# Reading a nanobody interface on a NusG-like domain

The target is a NusG-like N-terminal domain-containing protein from Bacillota. The binder is a nanobody, numbered sequentially along its chain rather than by an antibody scheme.

Target sequence: MYVLQCISGKEADVQSEIFSQGYTARVPAAVRIERCGGRWLDRLRVLMPGYVFVDSPMHDDLYHSIKGVDGVIRWLDPGQPVPLYEDELAFIRCITPNNLPLLPLDIETEPCLKVREGPLAGLEHKVVSVDRRLRRIALCISVLGKEHTLTLSAQFN

Starting nanobody: EVQLQESGGGLVQAGGSLRLSCAASGRILILSTMGWFRQAPGKEREFVAEILLVGGRTYYADSVKGRFTISRDNAKNTVYLQMNSLKPEDTAVYYCAAIKLDGDDYAYWGQGTQVTVSS

Predicted complex (target, then binder):
């Protein structure tokens, strides 16, 4: 699995184009519960703006085809595609089940923090913060050895 | 490149029912939300209803709650607006619209379909 940098806001367009060429790409996304004008609204948000994950074996045709896609800036690391570490790849697959967005998490806080079910069950150790007022949690992850924070919506028991 | 096509508009008597359809085509995988707006002559376009394409959550304008139902057919990439207990005040051009993934605003619009409710 390899990482593309793309223009922020073009992640889904890039993914759709990569799919049309017969390759697989993942864009981590989730339903976010957002407060707007005193109301709670659901919106679909990209978890890692400017990032697209190519889940195909690297070869010259793939490299050149993807480099020419509108909205692609570059392969990461600059100049050559670098594969994700095994644990990073496993996490990206975990949060993009069947290329579907994540639904809001179902969180228990008593006696301890637990994700009841879904792809993040058993990954509570990645949680770095909880915001019950905003109905959000933050996860710390790694991509090419660099730390990233993902914000997810949650329902608390 | 996303295209939205409305259908099902027409003339109906007050108290009657009508079902609008909106078919999405093109790069539909980039869409997060579909909805309906309406515009009566000499008035601003107003929100009617929306449905989130993941999870299926719906929202309605207060003026249509309990009378209108938005729904989706996943297999056909089609969103419906079932309009019951129609009133002359519901007379308008009805527009299908969509929000892109990570978008805040409706960016894709159909051509509109006329709904006329006679008293």
């Amino acid at each position: 699995m390899y990482v593309l940098q793309c223009i922020s806001g073009k992640e889904a367009d890039v993914q759709s184009e990569i799919f049309s060429q017969g390759y697989t790409a993942r864009v981590p996304a989730a339903v976010r519960i957002e407060r707007c004008g005193g109301r709670w609204l659901d919106r679909l948000r990209v978890l890692m703006p400017g990032y697209v994950f190519v889940d195909s074996p690297m070869h010259d045709d793939l490299y050149h085809s993807i480099k020419g896609v509108d909205g692609v800036i570059r392969w990461l690391d600059p100049g050559q595609p670098v594969p994700l570490y095994e644990d990073e790849l496993a996490f990206i697959r975990c949060i993009t089940p069947n290329n579907l967005p994540l639904l809001p998490l179902d969180i228990e806080t008593e006696p301890c923090l637990k994700v009841r079910e879904g792809p993040l069950a058993g990954l509570e150790h990645k949680v770095v913060s909880v915001d019950r007022r905003l109905r959000r949690i933050a996860l710390c992850i790694s991509v090419l050895g660099k730390e990233h924070t993902l914000t997810l919506s949650a329902q608390f028991n | 490149e996303v295209q939205l096509q409305e259908s099902g508009g027409g003339l109906v008597q007050a108290g009657g029912s009508l079902r609008l359809s909106c078919a999405a085509s093109g790069r539909i995988l980039i869409l997060s939300t579909m909805g309906w707006f309406r515009q009566a002559p000499g008035k601003e376009r107003e929100f009617v209803a929306e449905i989130l394409l993941v999870g299926g959550r719906t929202y309605y304008a207060d003026s249509v709650k309990g009378r209108f139902t938005i729904s989706r057919d996943n297999a056909k990439n089609t969103v419906y607006l079932q309009m019951n207990s129609l009133k002359p005040e519901d007379t308008a051009v009805y527009y299908c619209a969509a929000i892109k993934l990570d978008g805040d605003d409706y960016a894709y619009w159909g051509q509109g379909t006329q709904v006329t409710v006679s008293s």

The site on the target includes a helix carrying Ala12 and Asp13, a strand running from Asp42 to Val46, and a nonpolar patch around Val31 and Pro101. All structures and binding effects here are computed, not measured, and may be mistaken. Each round makes substitutions in the running best, initially the starting nanobody.

## 1. Position 101

In CDR3, Leu101 packs against target Ala12, Leu44 and Val46. What does p.Leu101Val do?

It is predicted to improve binding and becomes the running best. Valine keeps Ala12 and Leu44 but loses Val46, while binder Tyr59 gains contact with target Asp42. A shorter side chain may let the loop sit more comfortably.

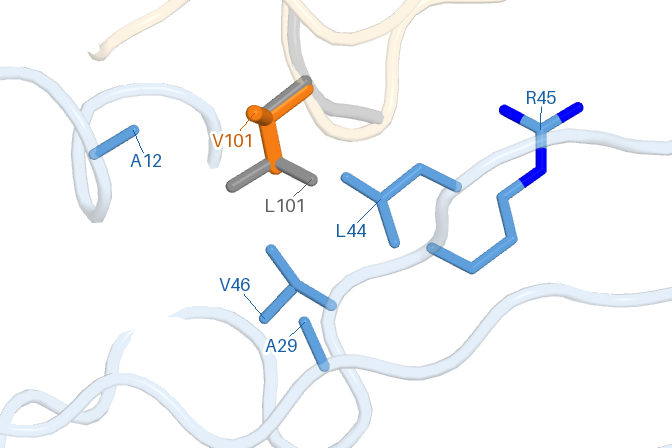
Binder p.Leu101Val near target Ala12, Leu44 and Val46, with the old side chain gray, the new one orange and target residues blue. In every panel, a dashed line is a polar contact in that particular model; only those that persist from model to model count as bonds in the text.

## 2. Positions 54 and 59

In CDR2, Val54 touches target Pro101, while Tyr59 packs against target Leu41 and hydrogen-bonds to Asp42. How does p.Val54Ile with p.Tyr59Lys fare?

The pair is predicted to impair binding and is dropped. Isoleucine adds target Leu100; lysine keeps Leu41 and bonds to the Trp40 backbone, but abandons Asp42. That loss may matter, though neither substitution is tested alone.

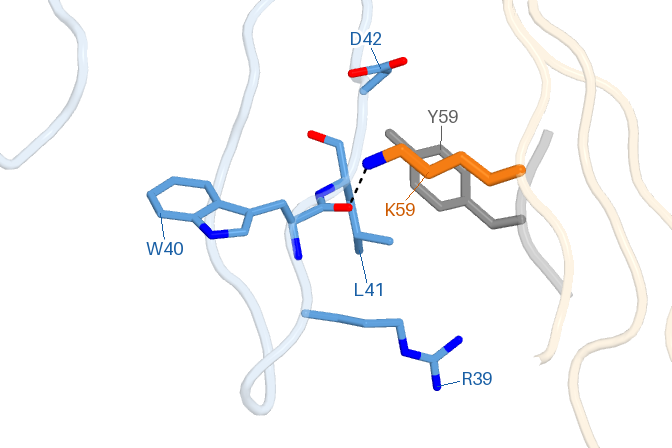
Binder p.Tyr59Lys beside target Trp40, Leu41 and Asp42.

## 3. Position 104

CDR3's Asp104 forms a salt bridge with target Arg45. Does the extra methylene of p.Asp104Glu matter?

The longer acid is predicted to impair binding, so aspartate stays. The salt bridge survives, and the contacts alone do not explain the result.

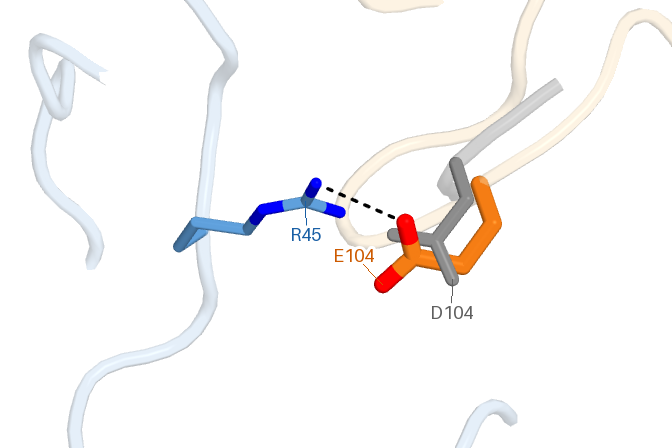
Binder p.Asp104Glu with target Arg45.

## 4. Position 27

Arg27 in CDR1 meets target Asp13 through packing, a salt bridge and a hydrogen bond to its backbone. What follows from p.Arg27Gly?

Binding is predicted to be greatly impaired, and arginine is retained. Glycine makes no lasting target contact. Losing the charge pair probably removes an anchor, and glycine may also loosen the loop.

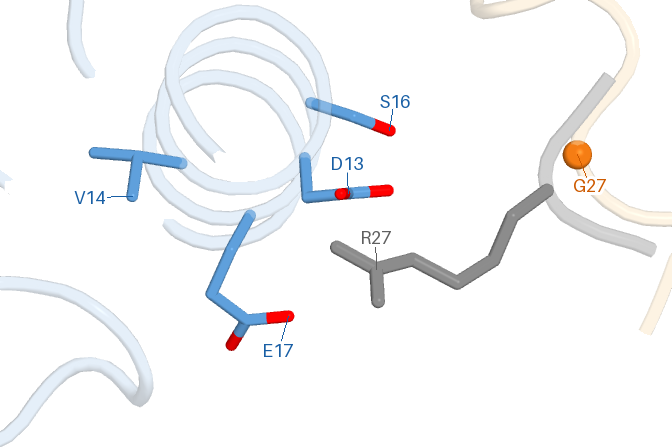
Binder p.Arg27Gly near target Asp13, Ser16 and Glu17.

## 5. Positions 52 and 100

CDR2's Leu52 rests on target Val31. CDR3's Lys100 bonds to the target's Gly9 backbone and pairs with Asp13. What about p.Leu52Val with p.Lys100Arg?

Together they are predicted to improve binding, giving a new running best. Arginine preserves lysine's contacts, and valine packs against target Asp42. Binder Arg27 gains a salt bridge to target Glu17, and binder Leu29 reaches target Phe19. These additions may help, but the credit cannot be divided between the substitutions.

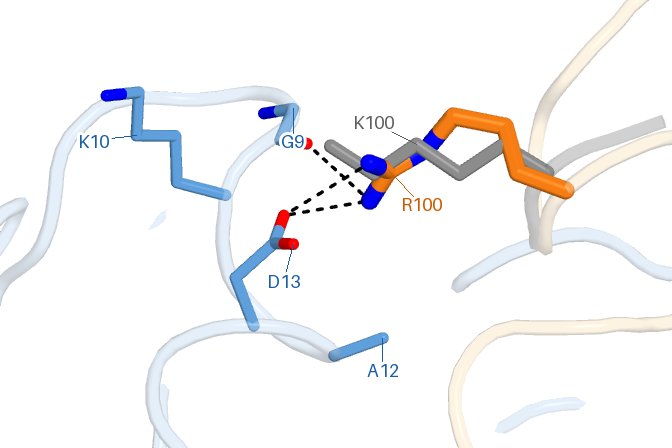
Binder p.Lys100Arg beside target Gly9 and Asp13.

## 6. Positions 52 and 102

Val52 now touches target Asp42. CDR3's Asp102 hydrogen-bonds along target Leu44, Arg45 and Val46, and packs against the latter two. Where do p.Val52His and p.Asp102Met lead?

They are predicted to impair binding severely and are discarded. No reliable bound arrangement emerges. Both side chains are larger, so crowding is plausible, but there are no contacts to confirm it.

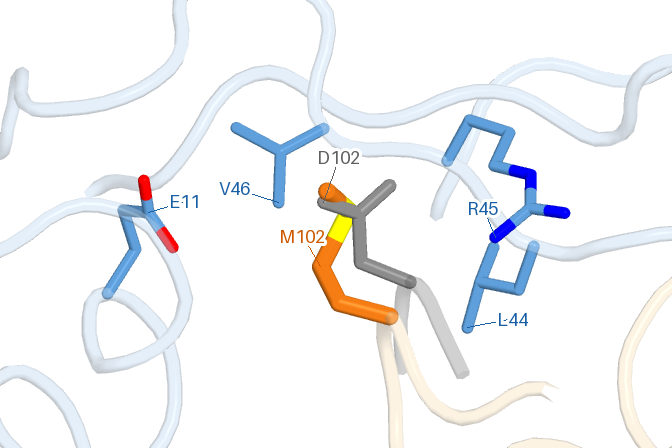
Binder p.Asp102Met near target Leu44, Arg45 and Val46.

## 7. Positions 57 and 102

CDR2's Arg57 forms a salt bridge with target Asp42, and Asp102 lies along the same target strand. What happens with p.Arg57Tyr and p.Asp102Tyr?

This combination is predicted to impair binding greatly and is set aside. The nanobody's placement becomes uncertain. A lost charge pair or a bulky ring against the strand could each be responsible.

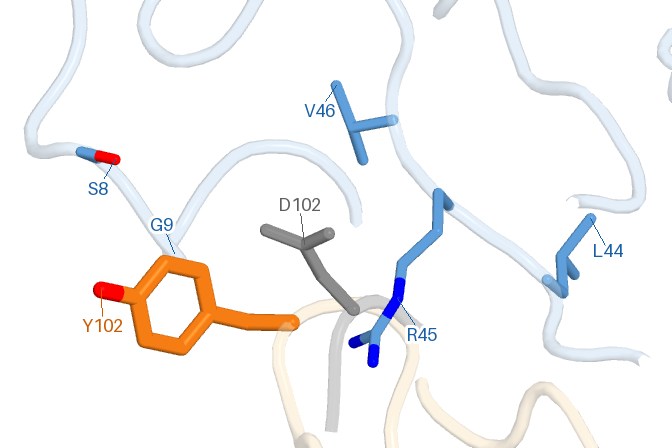
Binder p.Asp102Tyr near target Gly9, Leu44, Arg45 and Val46.

## 8. Positions 100 and 103

Arg100 engages target Gly9 and Asp13, while the backbone of binder Gly103 bonds to target Arg45. How does CDR3 respond to p.Arg100Phe with p.Gly103Asn?

Binding is predicted to be sharply impaired, so the running best stands. No dependable complex results. Phenylalanine cannot supply arginine's charge or side-chain hydrogen bonds, and asparagine may restrict a turn that suits glycine.

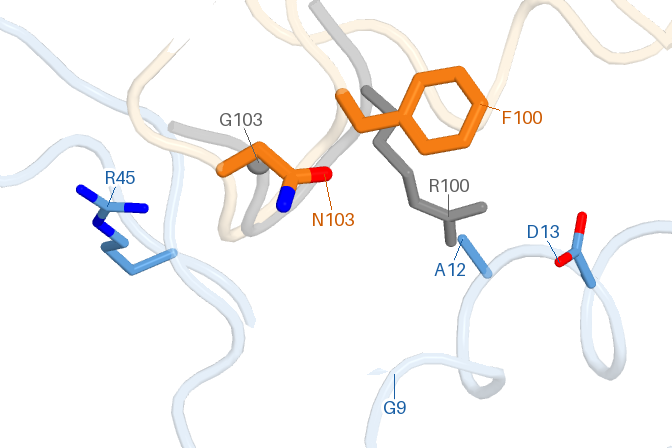
Binder p.Arg100Phe and p.Gly103Asn near target Gly9, Asp13 and Arg45.

## 9. Positions 99 and 100

Ile99 only grazes target Arg43, while its neighbor Arg100 contacts target Gly9 and Asp13. What comes of p.Ile99Gln with p.Arg100Gln?

The pair is predicted to impair binding heavily and is not kept. The docking position is unresolved. Glutamine can donate hydrogen bonds but lacks the charge to complement Asp13; replacing Ile99 might also disturb the loop itself.

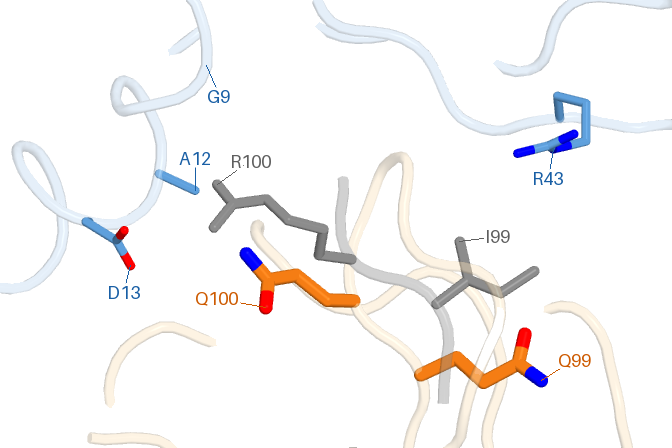
Binder p.Ile99Gln and p.Arg100Gln near target Gly9, Asp13 and Arg43.

## 10. Position 102

Asp102 meets the target's Leu44–Val46 stretch with both backbone and side chain. What is the effect of p.Asp102Gly?

It is predicted to impair binding, and aspartate remains. Glycine preserves the backbone bonds to Leu44 and Arg45, but loses the packing and the bond to Val46. The side chain therefore seems to add to a grip that the backbone provides.

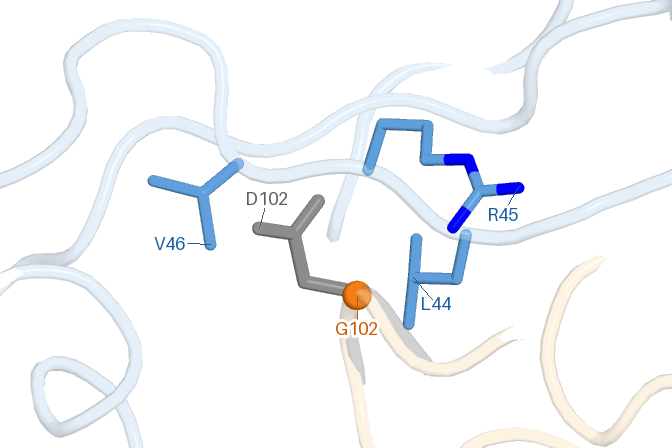
Binder p.Asp102Gly against target Leu44, Arg45 and Val46.

## 11. Positions 32 and 55

CDR1's Ser32 packs against target Leu44, and CDR2's Gly55 just brushes target Leu103. How do p.Ser32Ala and p.Gly55Arg compare?

They are predicted to leave binding about the same and are not adopted. Alanine keeps Leu44. Arginine pairs with target Asp42 and touches Val31, Leu103 and Pro104, while binder Val54 loses Val31. The cost of ordering and desolvating a long, charged side chain may offset the gains.

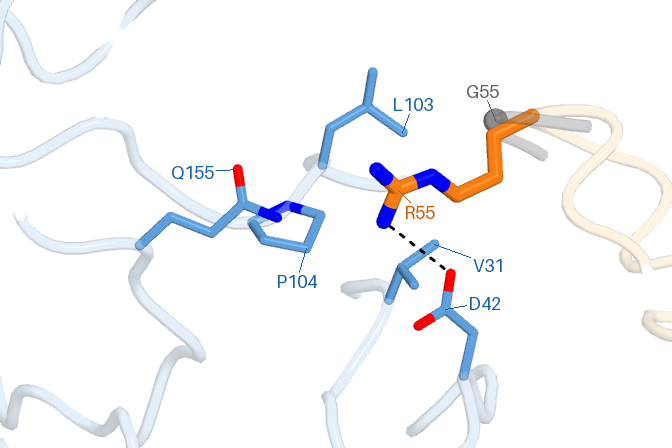
Binder p.Gly55Arg among target Val31, Asp42, Leu103 and Pro104.

## 12. Positions 30 and 32

In CDR1, Ile30 packs against target Ala12 and Asp13, and Ser32 against target Leu44. What do p.Ile30Thr and p.Ser32Tyr bring?

They are predicted to improve binding and are carried forward. The nanobody shifts: threonine meets target Leu100, while tyrosine only skims Ala12, Asp13 and Leu44. Binder Ile28 gains target Ser16 and Phe19, and binder Leu31 takes over Ala12. Salt bridges to target Glu17 and Arg43 disappear. The benefit probably comes from reseating the loop, and cannot be assigned to either substitution.

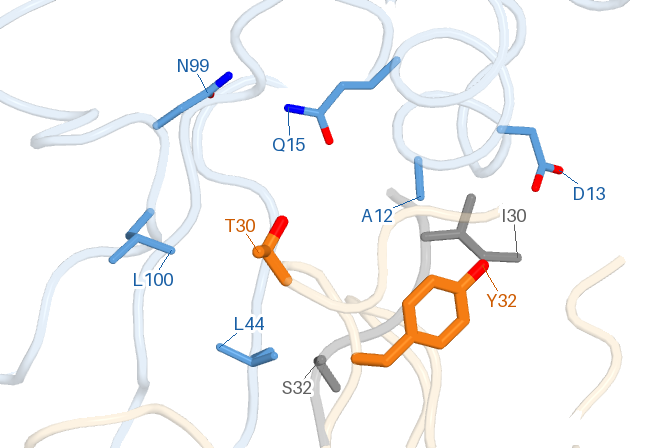
Binder p.Ile30Thr and p.Ser32Tyr near target Ala12, Asp13, Leu44 and Leu100, with the old binder overlaid on the new pose.

## 13. Position 101

In the shifted complex, Val101 packs against target Leu44, Arg45 and Val46. How does p.Val101Leu behave in this setting?

Restoring leucine is predicted to impair binding greatly, so valine stays. Leucine adds target Ala29, but CDR1 loses contacts with target Ala12, Asp13 and Ser16. The extra bulk may lever CDR1 off the helix, consistent with the preference in round 1.

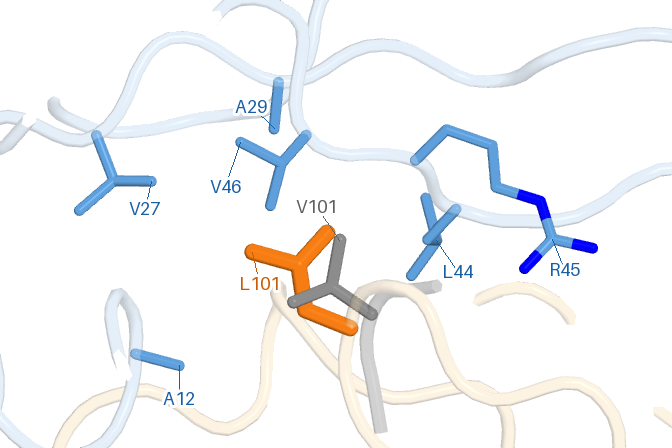
Binder p.Val101Leu among target Ala12, Ala29, Leu44 and Val46.

## 14. Positions 100 and 101

Arg100 now bonds only to the target's Gly9 backbone, and Val101 lies against the target strand. What results from p.Arg100Lys with p.Val101Arg?

Binding is predicted to be severely impaired, and the pair is dropped. No trustworthy placement is found. Lysine was accommodated earlier, so a long, charged arginine in valine's largely nonpolar niche is the likelier cause.

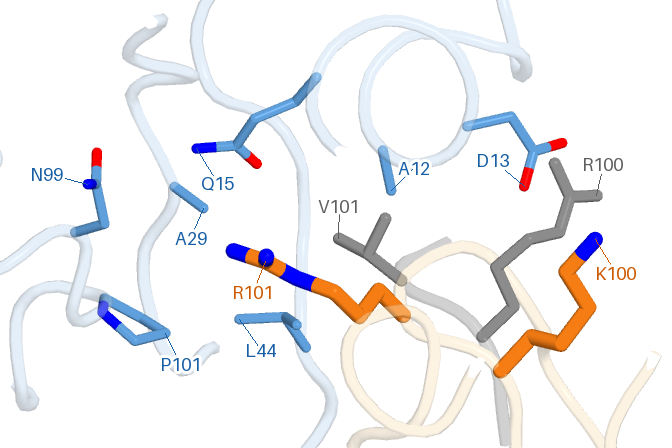
Binder p.Arg100Lys and p.Val101Arg near target Ala12, Asp13, Ala29 and Leu44.

## 15. Positions 101 and 102

Val101 and Asp102 both contact target Leu44–Val46, with the aspartate also near the like-charged target Glu11. What does p.Val101Leu do alongside p.Asp102Asn?

The combination is predicted to impair binding greatly and is discarded. Asparagine keeps the strand contacts without the charge repulsion, but CDR1 suffers the same losses as in round 13. Leucine is probably enough to explain this, leaving asparagine's own effect unknown.

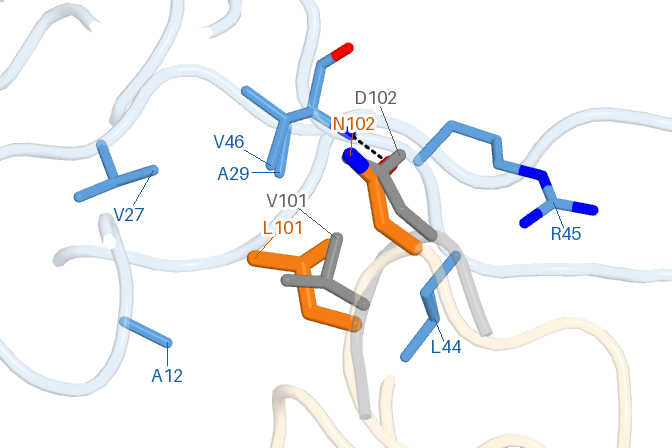
Binder p.Val101Leu and p.Asp102Asn beside target Ala29, Leu44, Arg45 and Val46.

## 16. Position 53

CDR2's Leu53 nestles against target Val31, Pro101 and Leu103. How does this patch receive p.Leu53Phe?

The ring is predicted to impair binding, so leucine is kept. Phenylalanine touches the same residues. Its flat shape may fit less well, though the contacts do not show why.

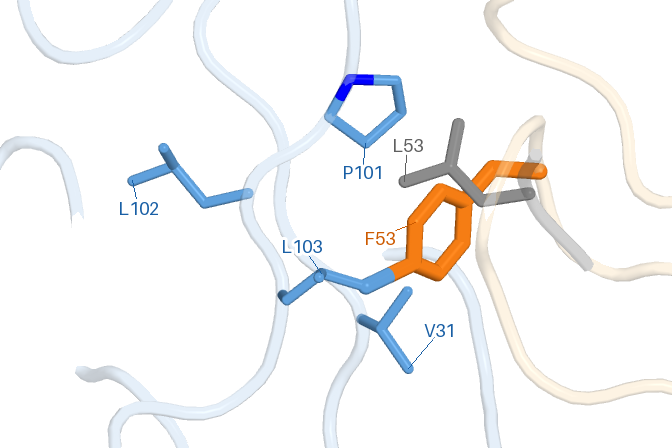
Binder p.Leu53Phe against target Val31, Pro101 and Leu103.

## 17. Positions 33 and 57

CDR1's Thr33 lightly touches target Leu44, and Arg57 now only grazes target Asp42. What happens with p.Thr33Ser and p.Arg57Ser?

They are predicted to impair binding greatly and are not retained. The bound arrangement becomes uncertain. Such faint contacts do not explain this; either residue may help support its loop.

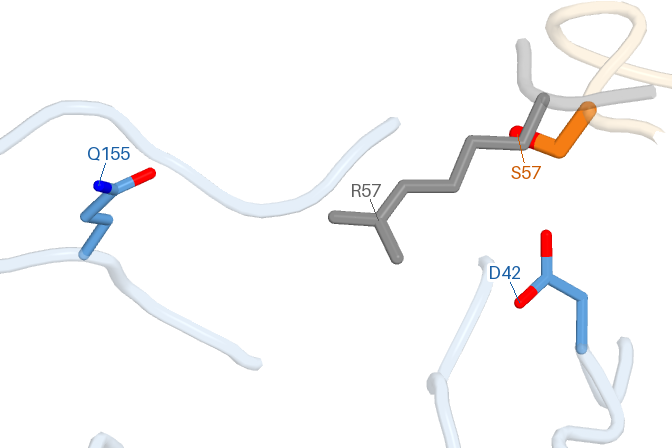
Binder p.Arg57Ser near target Asp42 and Gln155.

## What the target wants

The overall best is the round 12 design, carrying p.Ile30Thr, p.Ser32Tyr, p.Leu52Val, p.Lys100Arg and p.Leu101Val. It is predicted to bind far better than the start, with a confidently modelled interface.

Final nanobody: EVQLQESGGGLVQAGGSLRLSCAASGRILTLYTMGWFRQAPGKEREFVAEIVLVGGRTYYADSVKGRFTISRDNAKNTVYLQMNSLKPEDTAVYYCAAIRVDGDDYAYWGQGTQVTVSS

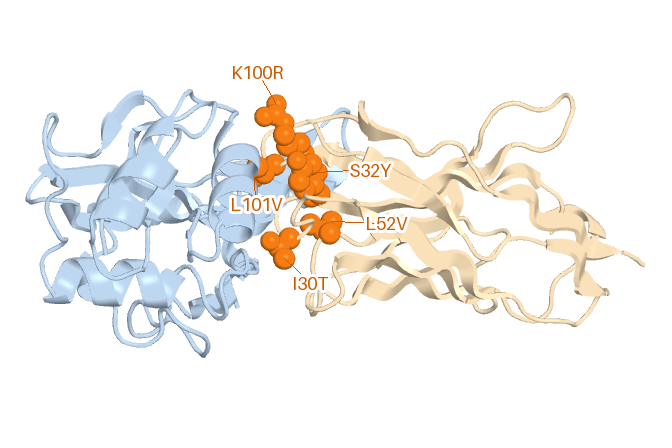
The final complex, with the target pale blue, the binder pale orange and side chains that differ from the start as orange spheres.

Along the target's Leu44–Val46 strand, the predictions favor a close-fitting CDR3: compact Val101, Asp102 bonding through backbone and side chain, and Gly103 and the short acid Asp104 meeting target Arg45.

Around the helix, they favor binder Arg27 opposite target Asp13 and a basic hydrogen-bond donor at binder position 100 near target Gly9. The favored CDR1, with Thr30 and Tyr32 together, places its nonpolar Ile28 and Leu31 on target Phe19 and Ala12. In CDR2, aliphatic Val52 and Leu53 cover the patch around target Val31, while Tyr59 bonds to target Asp42.

The predictions argue against enlarging binder positions 53, 101 or 104, or stripping the side chain from 27 or 102. Bulky residues at 102, neutral ones at 100 and replacements for Arg57 also look risky, though each appears only in paired substitutions. Added contacts are no guarantee of better predicted binding, especially when they come at the expense of a neighboring loop.